The target was a MIP18 family-like domain-containing protein from Bacteroidota.

Target sequence: MTFDENDKNYDFQRRAEMVLYEVMDPELMVNIIDLGLVYDIDFPAEDKVHVLMTLTSPFCPMGDAIKMGVTNALEKEFPEIEVEIELTFEPAWNYDFVSPEGMMELQNR

Starting binder sequence: SNYNKFGLTKKQMAKVLLNPLAEKGDYILEKLENGEILSKEKKEKVLDILRRYKKLIDEGIENIDEDEFAKEFEDFTDEDWAKIYKLLAQR

Folding the sequences together gives this model.
Amino acid sequence: MTFDENDKNYDFQRRAEMVLYEVMDPELMVNIIDLGLVYDIDFPAEDKVHVLMTLTSPFCPMGDAIKMGVTNALEKEFPEIEVEIELTFEPAWNYDFVSPEGMMELQNR
Amino acid sequence: SNYNKFGLTKKQMAKVLLNPLAEKGDYILEKLENGEILSKEKKEKVLDILRRYKKLIDEGIENIDEDEFAKEFEDFTDEDWAKIYKLLAQR
């Protein structure tokens, strides 16, 4: 996932990405950014953040836990922000989305 | 203000189970029933709570009180929750 540095929200998008490194997938115990679960972060309004993300499986029972962790992390970084999370499986997640750092974490477990 | 290692408050640890209980409750109950890392006491308690609430959901009860649900787990420690989440997250 990369952001357009000419986007008016570029600095906000980078800040949001940084805090989402704190959100862990409870099965793999790797953060959701390094797993490639976050497809996009946008700020459609000054007080609203929209996260487009997926899960490792559409049948994962821990999806609401991950979404709540995302919400909590973003609310801590951006007080009074409204967090919208859009879950998608197009494309479905696969291991090619995992960063080199995420892959090292998976192999060291 | 007190987020645990999962990024959740203690009440949130329980509340996030309600939707998956409605959607895949049999799977959740099976994972917990077959898990051996919870003490017998805590396994029996979480299964009792989840079965009772799943029955309410299956009967079409529309106004499940999430705070009352979370309160059922008041005596669950961070270690208990880590074990529950580990069991539920395993494939």
């Amino acid at each position: 996932m990369t952001f357009d540095e000419n986007d008016k929200n570029y600095d906000f998008q980078r800040r949001a990405e940084m805090v989402l490194y704190e959100v862990m997938d409870p099965e793999l115990m790797v953060n959701i950014i390094d797993l490639g679960l976050v497809y996009d972060i946008d700020f459609p309004a000054e007080d609203k953040v929209h996260v487009l993300m997926t899960l490792t499986s559409p049948f994962c029972p821990m999806g609401d836990a991950i979404k709540m962790g995302v919400t909590n992390a973003l609310e801590k970084e951006f007080p009074e922000i409204e967090v919208e999370i859009e879950l998608t499986f197009e494309p479905a997640w696969n291991y090619d989305f995992v960063s080199p750092e995420g892959m090292m974490e998976l192999q060291n477990r | 203000s007190n987020y645990n290692k999962f990024g959740l408050t203690k009440k949130q640890m329980a509340k996030v189970l309600l939707n998956p209980l409605a959607e895949k409750g049999d799977y959740i109950l099976e994972k917990l029933e077959n898990g051996e890392i919870l003490s017998k006491e805590k396994k029996e308690k979480v299964l009792d709570i989840l079965r009772r609430y799943k029955k309410l959901i299956d009967e079409g009860i529309e106004n499940i009180d999430e705070d009352e649900f979370a309160k059922e787990f008041e005596d669950f420690t961070d270690e208990d929750w880590a074990k529950i989440y580990k069991l539920l997250a395993q494939r």

All structures and binding outcomes described here came from prediction, and none was measured.

## Round 1: V16M and L88I

The short version for V16M with L88I: better predicted binding than the starting design. In helix 1 of the binder, V16 had rested against the target's D64, A65 and M68, and the longer, more flexible methionine kept those partners. In helix 5, L88 had met the target's M62, while isoleucine reached P61 as well.

Elsewhere, the binder's loop residues K5 and F6 settled against the target's M24, with K5 also forming a backbone-to-backbone hydrogen bond to it. In exchange, binder L8 left target A65, binder Q12 left target M68, and binder N19 lost its hydrogen bond to target D64. A better nonpolar fit may have reseated the binder, though neither swap could be credited alone. Both were carried forward.

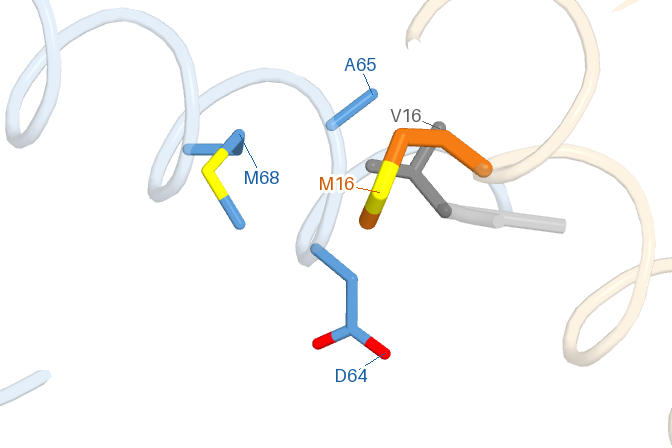
The V16M swap, with the old side chain in gray, the new one in orange, and target residues D64, A65 and M68 in blue. Each close-up shows one of several predicted models, with close polar atoms joined by dashes; some don't hold up in repeat predictions, and the text doesn't count them.

## Round 2: N19H and Y85I

With N19H and Y85I introduced, the predicted affinity fell far below that of the best design so far. The binder's N19 had only grazed the target's D64, whereas Y85, in helix 5, had lain against the target's P26, M62 and A65. The variant could not be placed on the target with confidence, so its contacts were unknown. Losing a broad aromatic ring from that nonpolar patch seemed the likelier cause, but the swaps were not separated. Neither was kept.

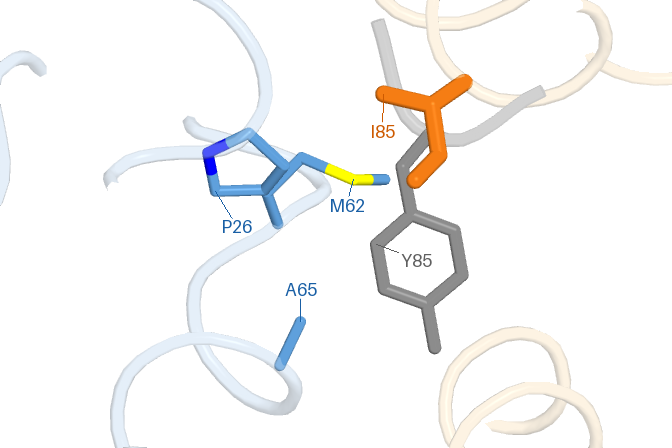
The Y85I swap beside target residues P26, M62 and A65.

## Round 3: K24L

The K24L variant of the binder was predicted to keep about the same affinity. From a binder loop, K24 had donated a hydrogen bond to the backbone of the target's F59. Leucine, whose side chain cannot make that bond, leaned on the target's P61 instead. A polar contact had apparently been traded for a nonpolar one of similar worth. The best design so far retained its lysine.

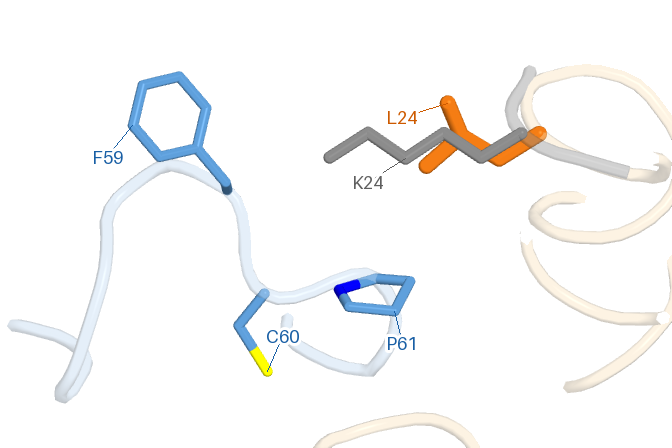
The K24L swap with target residues F59, C60 and P61.

## Round 4: Q12S and Y85L

The short version for Q12S with Y85L: much worse predicted binding. In helix 1, the binder's Q12 had been hydrogen bonded to the target's N72, while Y85 had covered the target's P26, M62 and A65. No reliable bound arrangement emerged for the variant. Serine may have been too short to reach its partner, and leucine lacks the flat face of tyrosine. Either change could have been responsible, and both were dropped.

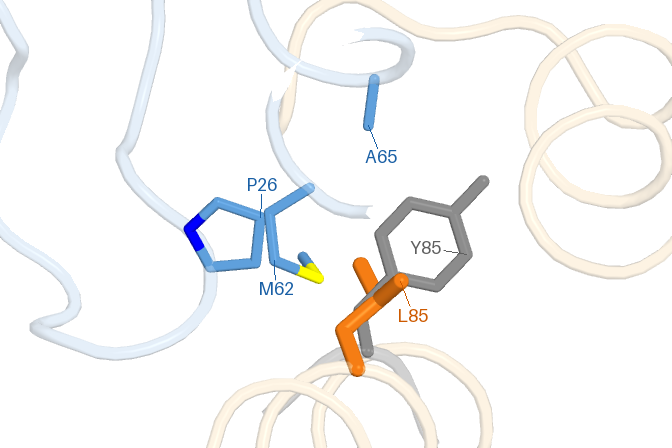
The Y85L swap near target residues P26, M62 and A65.

## Round 5: F6L and G7L

With F6L and G7L in place, the computed affinity dropped sharply. In the loop ahead of the binder's first helix, F6 had nestled among the target's M24, P26 and M29, and the backbone of G7 had formed a hydrogen bond to the target's N72. The variant's position on the target was uncertain. Aromatic rings pair well with methionine and proline, and glycine permits backbone shapes that leucine disfavors, so the loop may have lost its fit, its shape or both. The swaps were discarded.

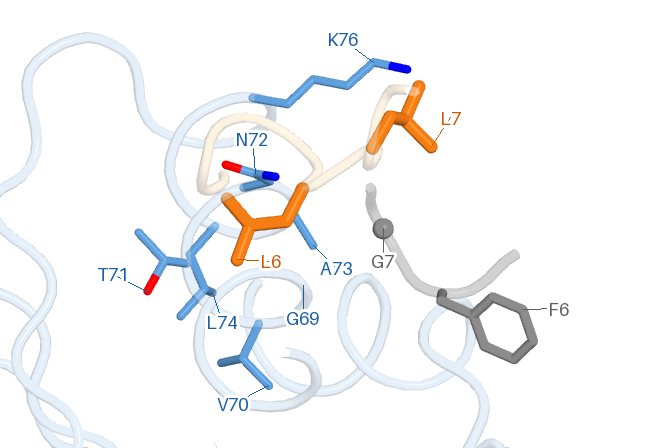
The F6L and G7L variant laid onto the earlier design's pose, with target residues including G69, N72 and K76.

## Round 6: P20M and K86L

The variant carrying P20M and K86L lost much of its predicted affinity. In helix 1, the binder's P20 had sat against the target's P61, but methionine only brushed P61 and M62. In helix 5, K86 had been near the like charge of the target's R109, and leucine removed that pairing while meeting the target's M29.

That exchange looked favorable in itself, and the binder's L8, Q12 and A89 also gained contact with the target's A65, M68 and M62, respectively. However, binder K24 lost its bond to target F59, and binder Y85 came away from target P26 and A65. The looser fit at binder positions 20 and 85 may have outweighed the gains. Neither swap went forward.

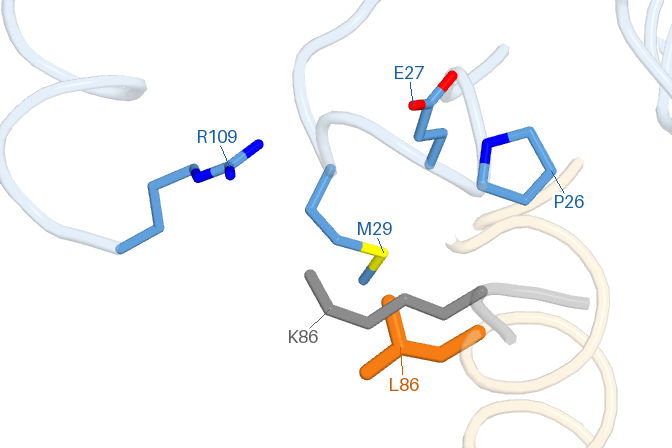
The K86L swap with target residues P26, E27, M29 and R109.

## Round 7: K5E and K86G

For K5E with K86G, the short version was that predicted binding became far weaker. Glutamate at binder position 5 preserved both the backbone hydrogen bond and the close contact with the target's M24, but no longer met M29. Glycine at binder position 86 removed the charge near the target's R109 and made only glancing contact with its P26.

These modest changes did not explain so large a loss. Glycine tends to destabilize helices, and glutamate brought negative charge toward an acidic stretch of the target, but both remained only possible causes. The pair was set aside.

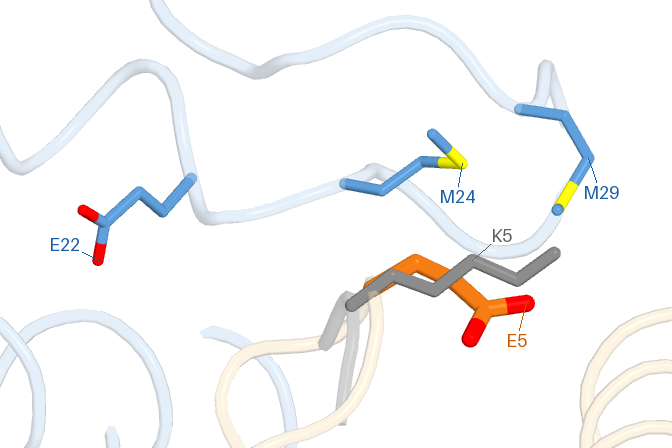
The K5E swap beside target residues E22, M24 and M29.

## Round 8: M16R

With M16R introduced, the modelled affinity for the target fell steeply. The binder's M16 had lain along the target helix bearing D64, A65 and M68, and with arginine there was no dependable model of the complex. A salt bridge to the target's D64 might have seemed available, yet the residues accommodated here, valine and methionine, were both nonpolar. The site probably could not bury a large charged group beside the target's A65 and M68. Methionine stayed.

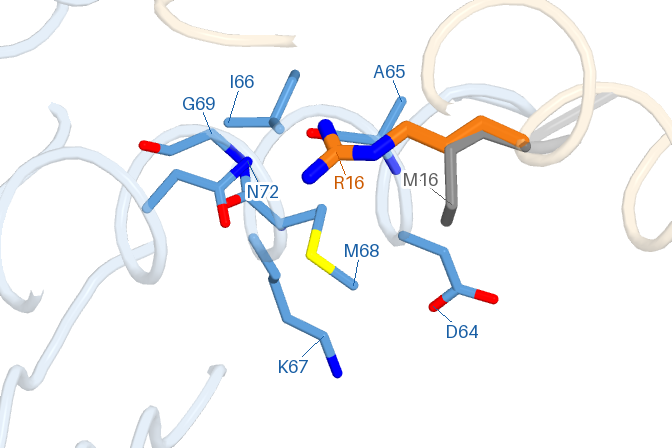
The M16R variant overlaid on the earlier design's pose, with target residues including D64, A65 and M68.

## Round 9: L8F and A89G

The binder with L8F and A89G was predicted to lose a great deal of affinity. Its loop residue L8 had touched the target's M68, and A89, in helix 5, had fitted against the target's P26 and E27. How the variant would sit remained unresolved. Phenylalanine may have crowded the loop, while glycine removed a contacting methyl group and may have frayed the end of the helix. Neither swap was retained.

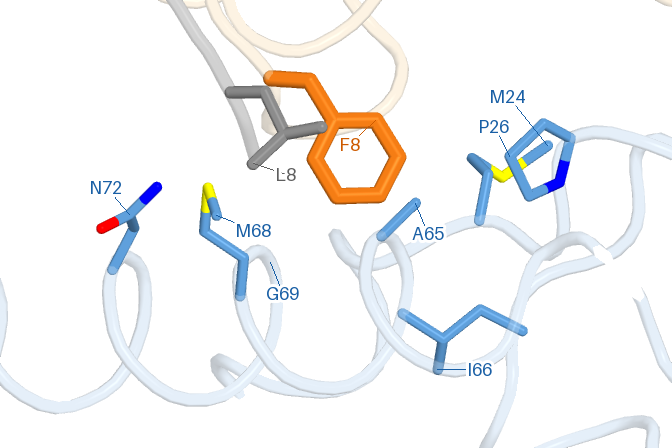
The L8F swap among target residues including M24, A65, M68 and G69.

## Round 10: Y3S and G7H

The short version for Y3S with G7H: far poorer computed binding. Both binder positions had engaged the target's N72, Y3 by resting against it and G7 through a backbone hydrogen bond. The variant gave no trustworthy complex. As in round 5, replacing the glycine coincided with a large loss, which suggested a need for a small, flexible residue, although a second swap clouded the reading each time. The best design so far was unchanged.

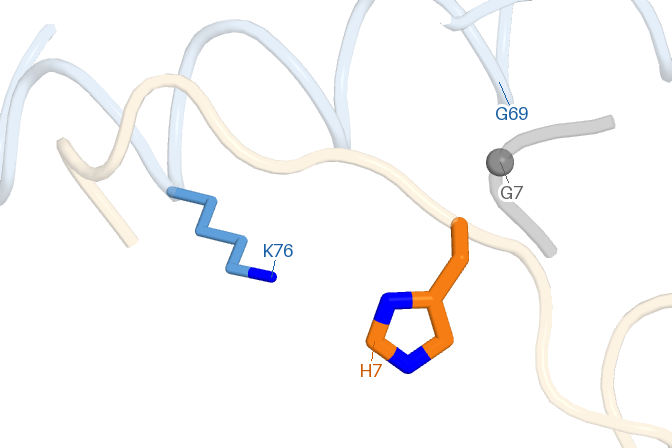
G7H, with the variant laid onto the earlier design's pose, near target residues G69 and K76.

## Round 11: I88Y and Q90K

Once I88Y and Q90K were introduced, the expected affinity fell a long way. The binder's I88 had fitted against the target's P61 and M62, whereas Q90, in the binder's tail, had scarcely reached the target's E27. The new contacts could not be established. Since leucine and isoleucine had both been accommodated at position 88, tyrosine may have been too bulky there, though a contribution from Q90K could not be excluded. Both were dropped.

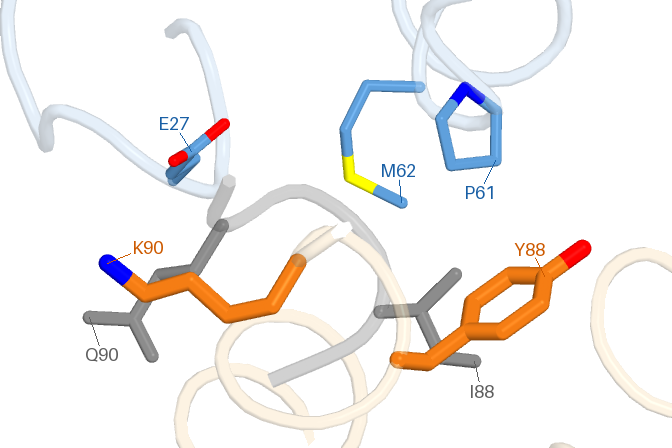
The I88Y and Q90K swaps with target residues E27, P61 and M62.

## Round 12: Q12E

The Q12E variant of the binder gained predicted affinity over the best design so far. Glutamate, nearly the same shape as glutamine, preserved the hydrogen bond from helix 1 to the target's N72. Nearby, the binder's L8 gained contact with the target's G69. A charged carboxylate is a strong acceptor for the amide of asparagine, so a firmer bond and a more closely seated loop offered a plausible explanation. Q12E was carried forward alongside V16M and L88I.

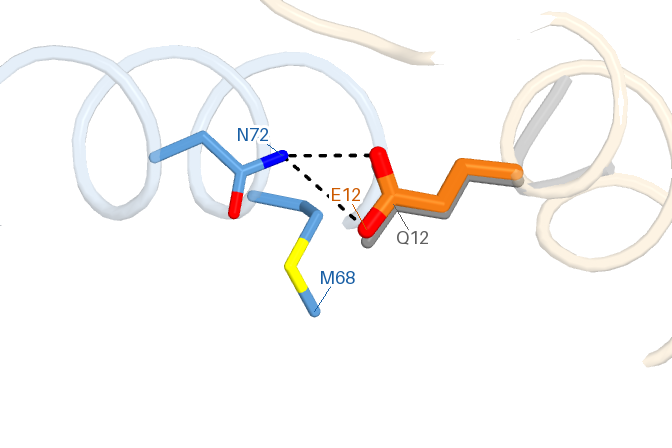
The Q12E swap beside target residues M68 and N72.

## Round 13: A89I

The short version for A89I: predicted binding fell far below that of the best design so far, which now included E12. The binder's A89 had tucked its methyl group against the target's P26 and E27, and the isoleucine variant found no convincing placement. Because this swap came alone, the loss could be assigned to it. A larger, branched side chain probably did not fit where helix 5 approached the target loop so closely. Alanine was retained.

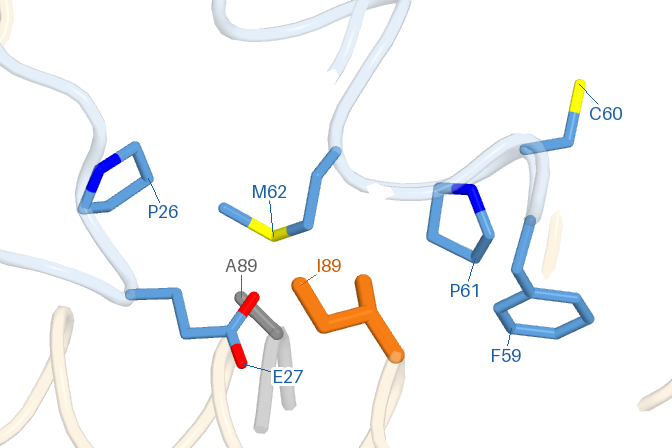
The A89I swap with target residues including P26, E27, P61 and M62.

## Round 14: P20V and R91Y

With P20V and R91Y introduced, the computed affinity declined severely. The binder's P20 had met the target's P61, while its terminal R91 had only skimmed the target's E27, T56 and S57. The modelled complex was too uncertain to interpret. This proline had also been replaced in round 6, and its compact ring or its effect on the shape of helix 1 may have mattered, but neither round isolated it. The swaps were not kept.

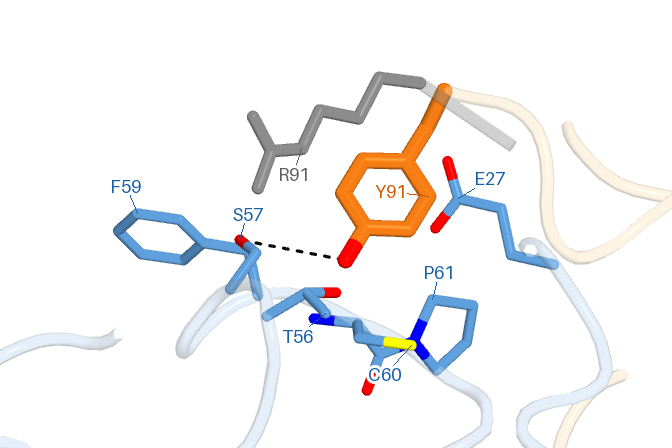
The R91Y swap near target residues including E27, T56 and S57.

## Round 15: E12L

The E12L variant suffered a large loss of predicted affinity. The binder's E12 had been hydrogen bonded to the target's N72, a bond that a leucine side chain cannot form, and the variant had no well-defined place on the target. Glutamine and glutamate had both supplied this bond, while the shorter serine had appeared in a much poorer double variant. Together, these results suggested a need for a polar group with sufficient reach. Glutamate stayed.

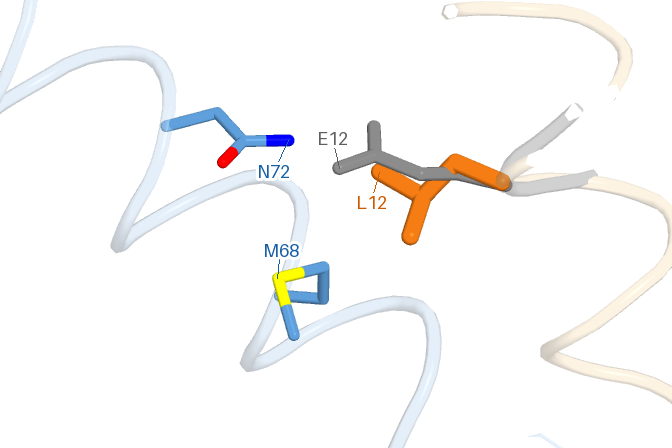
The E12L variant superimposed on the earlier design's pose, with target residues M68 and N72.

## Round 16: K5Y and A89H

In short, K5Y with A89H made the expected binding far worse. The binder's K5 had lain against the target's M24 and M29, bonding backbone to backbone with the former, and A89 had adjoined the target's P26 and E27. No secure picture of the new contacts emerged. Histidine may have crowded position 89, as isoleucine seemed to, but the part played by the tyrosine was unknown. Both swaps were discarded.

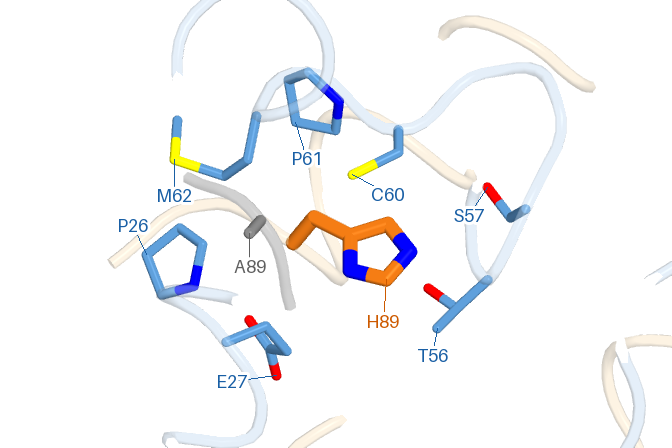
The A89H swap among target residues including P26, E27, T56 and M62.

## Round 17: F6Y and K24S

With F6Y and K24S in place, the predicted affinity fell heavily. The binder's F6 had occupied the patch formed by the target's M24, P26 and M29, and the binder's K24 had bonded to the backbone of the target's F59. The variant could not be positioned reliably. Round 3 had suggested that this bond was dispensable, which cast suspicion on the new tyrosine hydroxyl in a nonpolar site. Serine, however, could hardly offer the compensating contact that leucine had made, so the cause stayed open. Neither swap advanced.

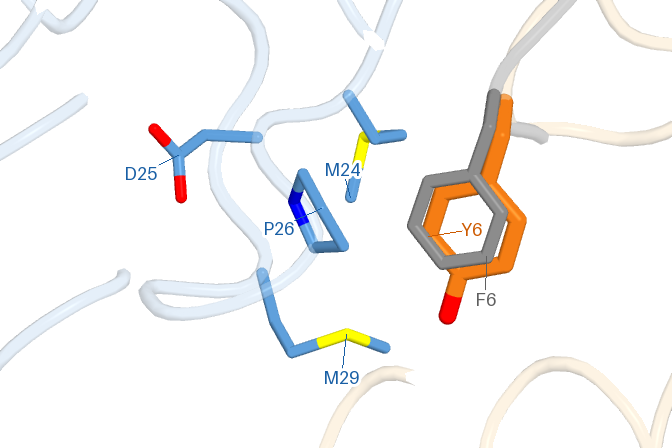
The F6Y swap with target residues M24, D25, P26 and M29.

## Round 18: F6V and R91L

The variant with F6V and R91L was expected to lose much of its affinity. The binder's F6 had spanned the target's M24, P26 and M29, whereas R91 had lain at the fringe of the target's E27, T56 and S57. Prediction did not settle on a bound structure. Valine was plausibly too small to replace the ring. Leucine, tyrosine and valine at position 6 had now each accompanied a large loss, though always with another swap. This pair was also left behind.

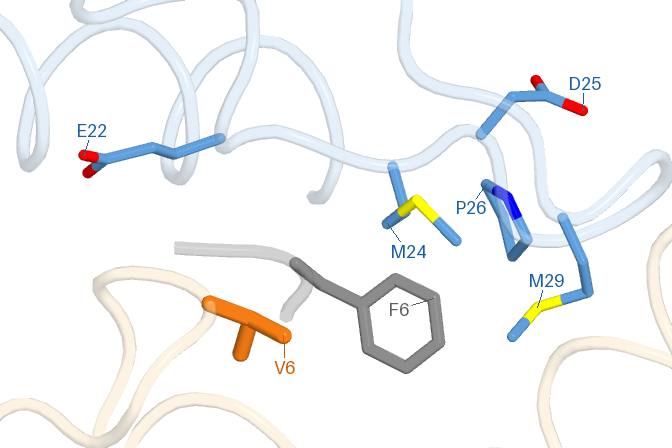
F6V, with the variant laid onto the earlier design's pose, beside target residues including M24, P26 and M29.

## Round 19: L17F and Y85I

The short version for L17F with Y85I: much worse modelled binding. The binder's L17, in helix 1, and Y85, in helix 5, had converged on the target's M62, with the tyrosine also covering the target's P26 and A65. The variant yielded no credible complex, so nothing suggested that a ring at position 17 could make up for the one removed from 85. The result echoed rounds 2 and 4, again without isolating the tyrosine, and neither swap was kept.

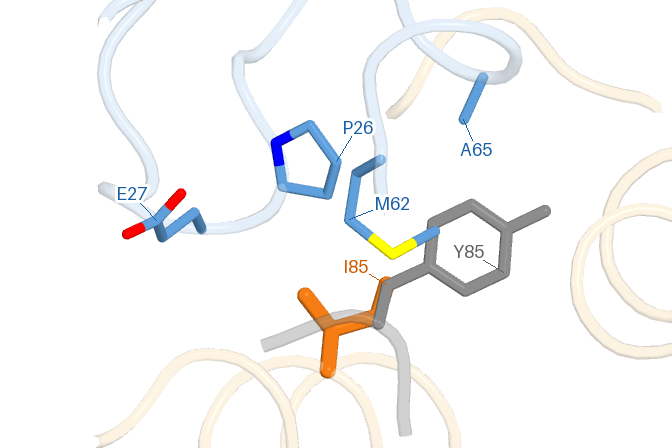
The Y85I swap with target residues P26, E27, M62 and A65.

## What the predictions favored

The best design overall came from round 12. It carried V16M, L88I and Q12E, and was predicted to bind better than the starting design, with a confidently modelled interface.

Final binder sequence: SNYNKFGLTKKEMAKMLLNPLAEKGDYILEKLENGEILSKEKKEKVLDILRRYKKLIDEGIENIDEDEFAKEFEDFTDEDWAKIYKLIAQR

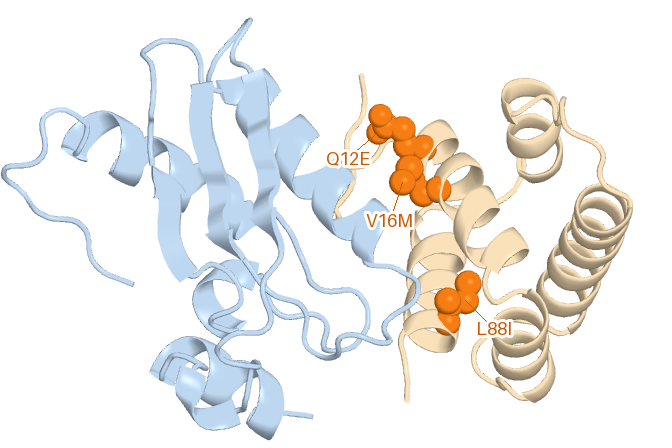
The whole final complex, with the target in pale blue, the binder in pale orange, and the side chains that differ from the start as orange spheres.

The predictions favored closely fitted nonpolar side chains over the target's methionines and prolines. Against the target helix, this meant leucine at binder position 8 and a nonpolar residue such as methionine at 16. Around the target's P61 and M62, it meant the binder's L17, P20, Y27 and an aliphatic residue at 88. Near the target's P26, it meant a small alanine at binder position 89 and the aromatic rings of F6 and Y85, although the case for those rings rested on paired swaps.

Among the polar contacts, the predictions favored a hydrogen-bonding side chain at binder position 12, with glutamate ahead of glutamine as a partner for the target's N72. The best design also had backbone hydrogen bonds from the binder's K5 and G7 to the target's M24 and N72, respectively, and a bond from the binder's K86 to the backbone of the target's E27. Binder position 24 accepted lysine or leucine about equally.

The clearest things to avoid, each predicted from a single swap, were arginine at binder position 16, leucine at 12 and the added bulk of isoleucine at 89. Paired swaps also argued, less directly, against replacing the binder's F6, G7, P20 or Y85.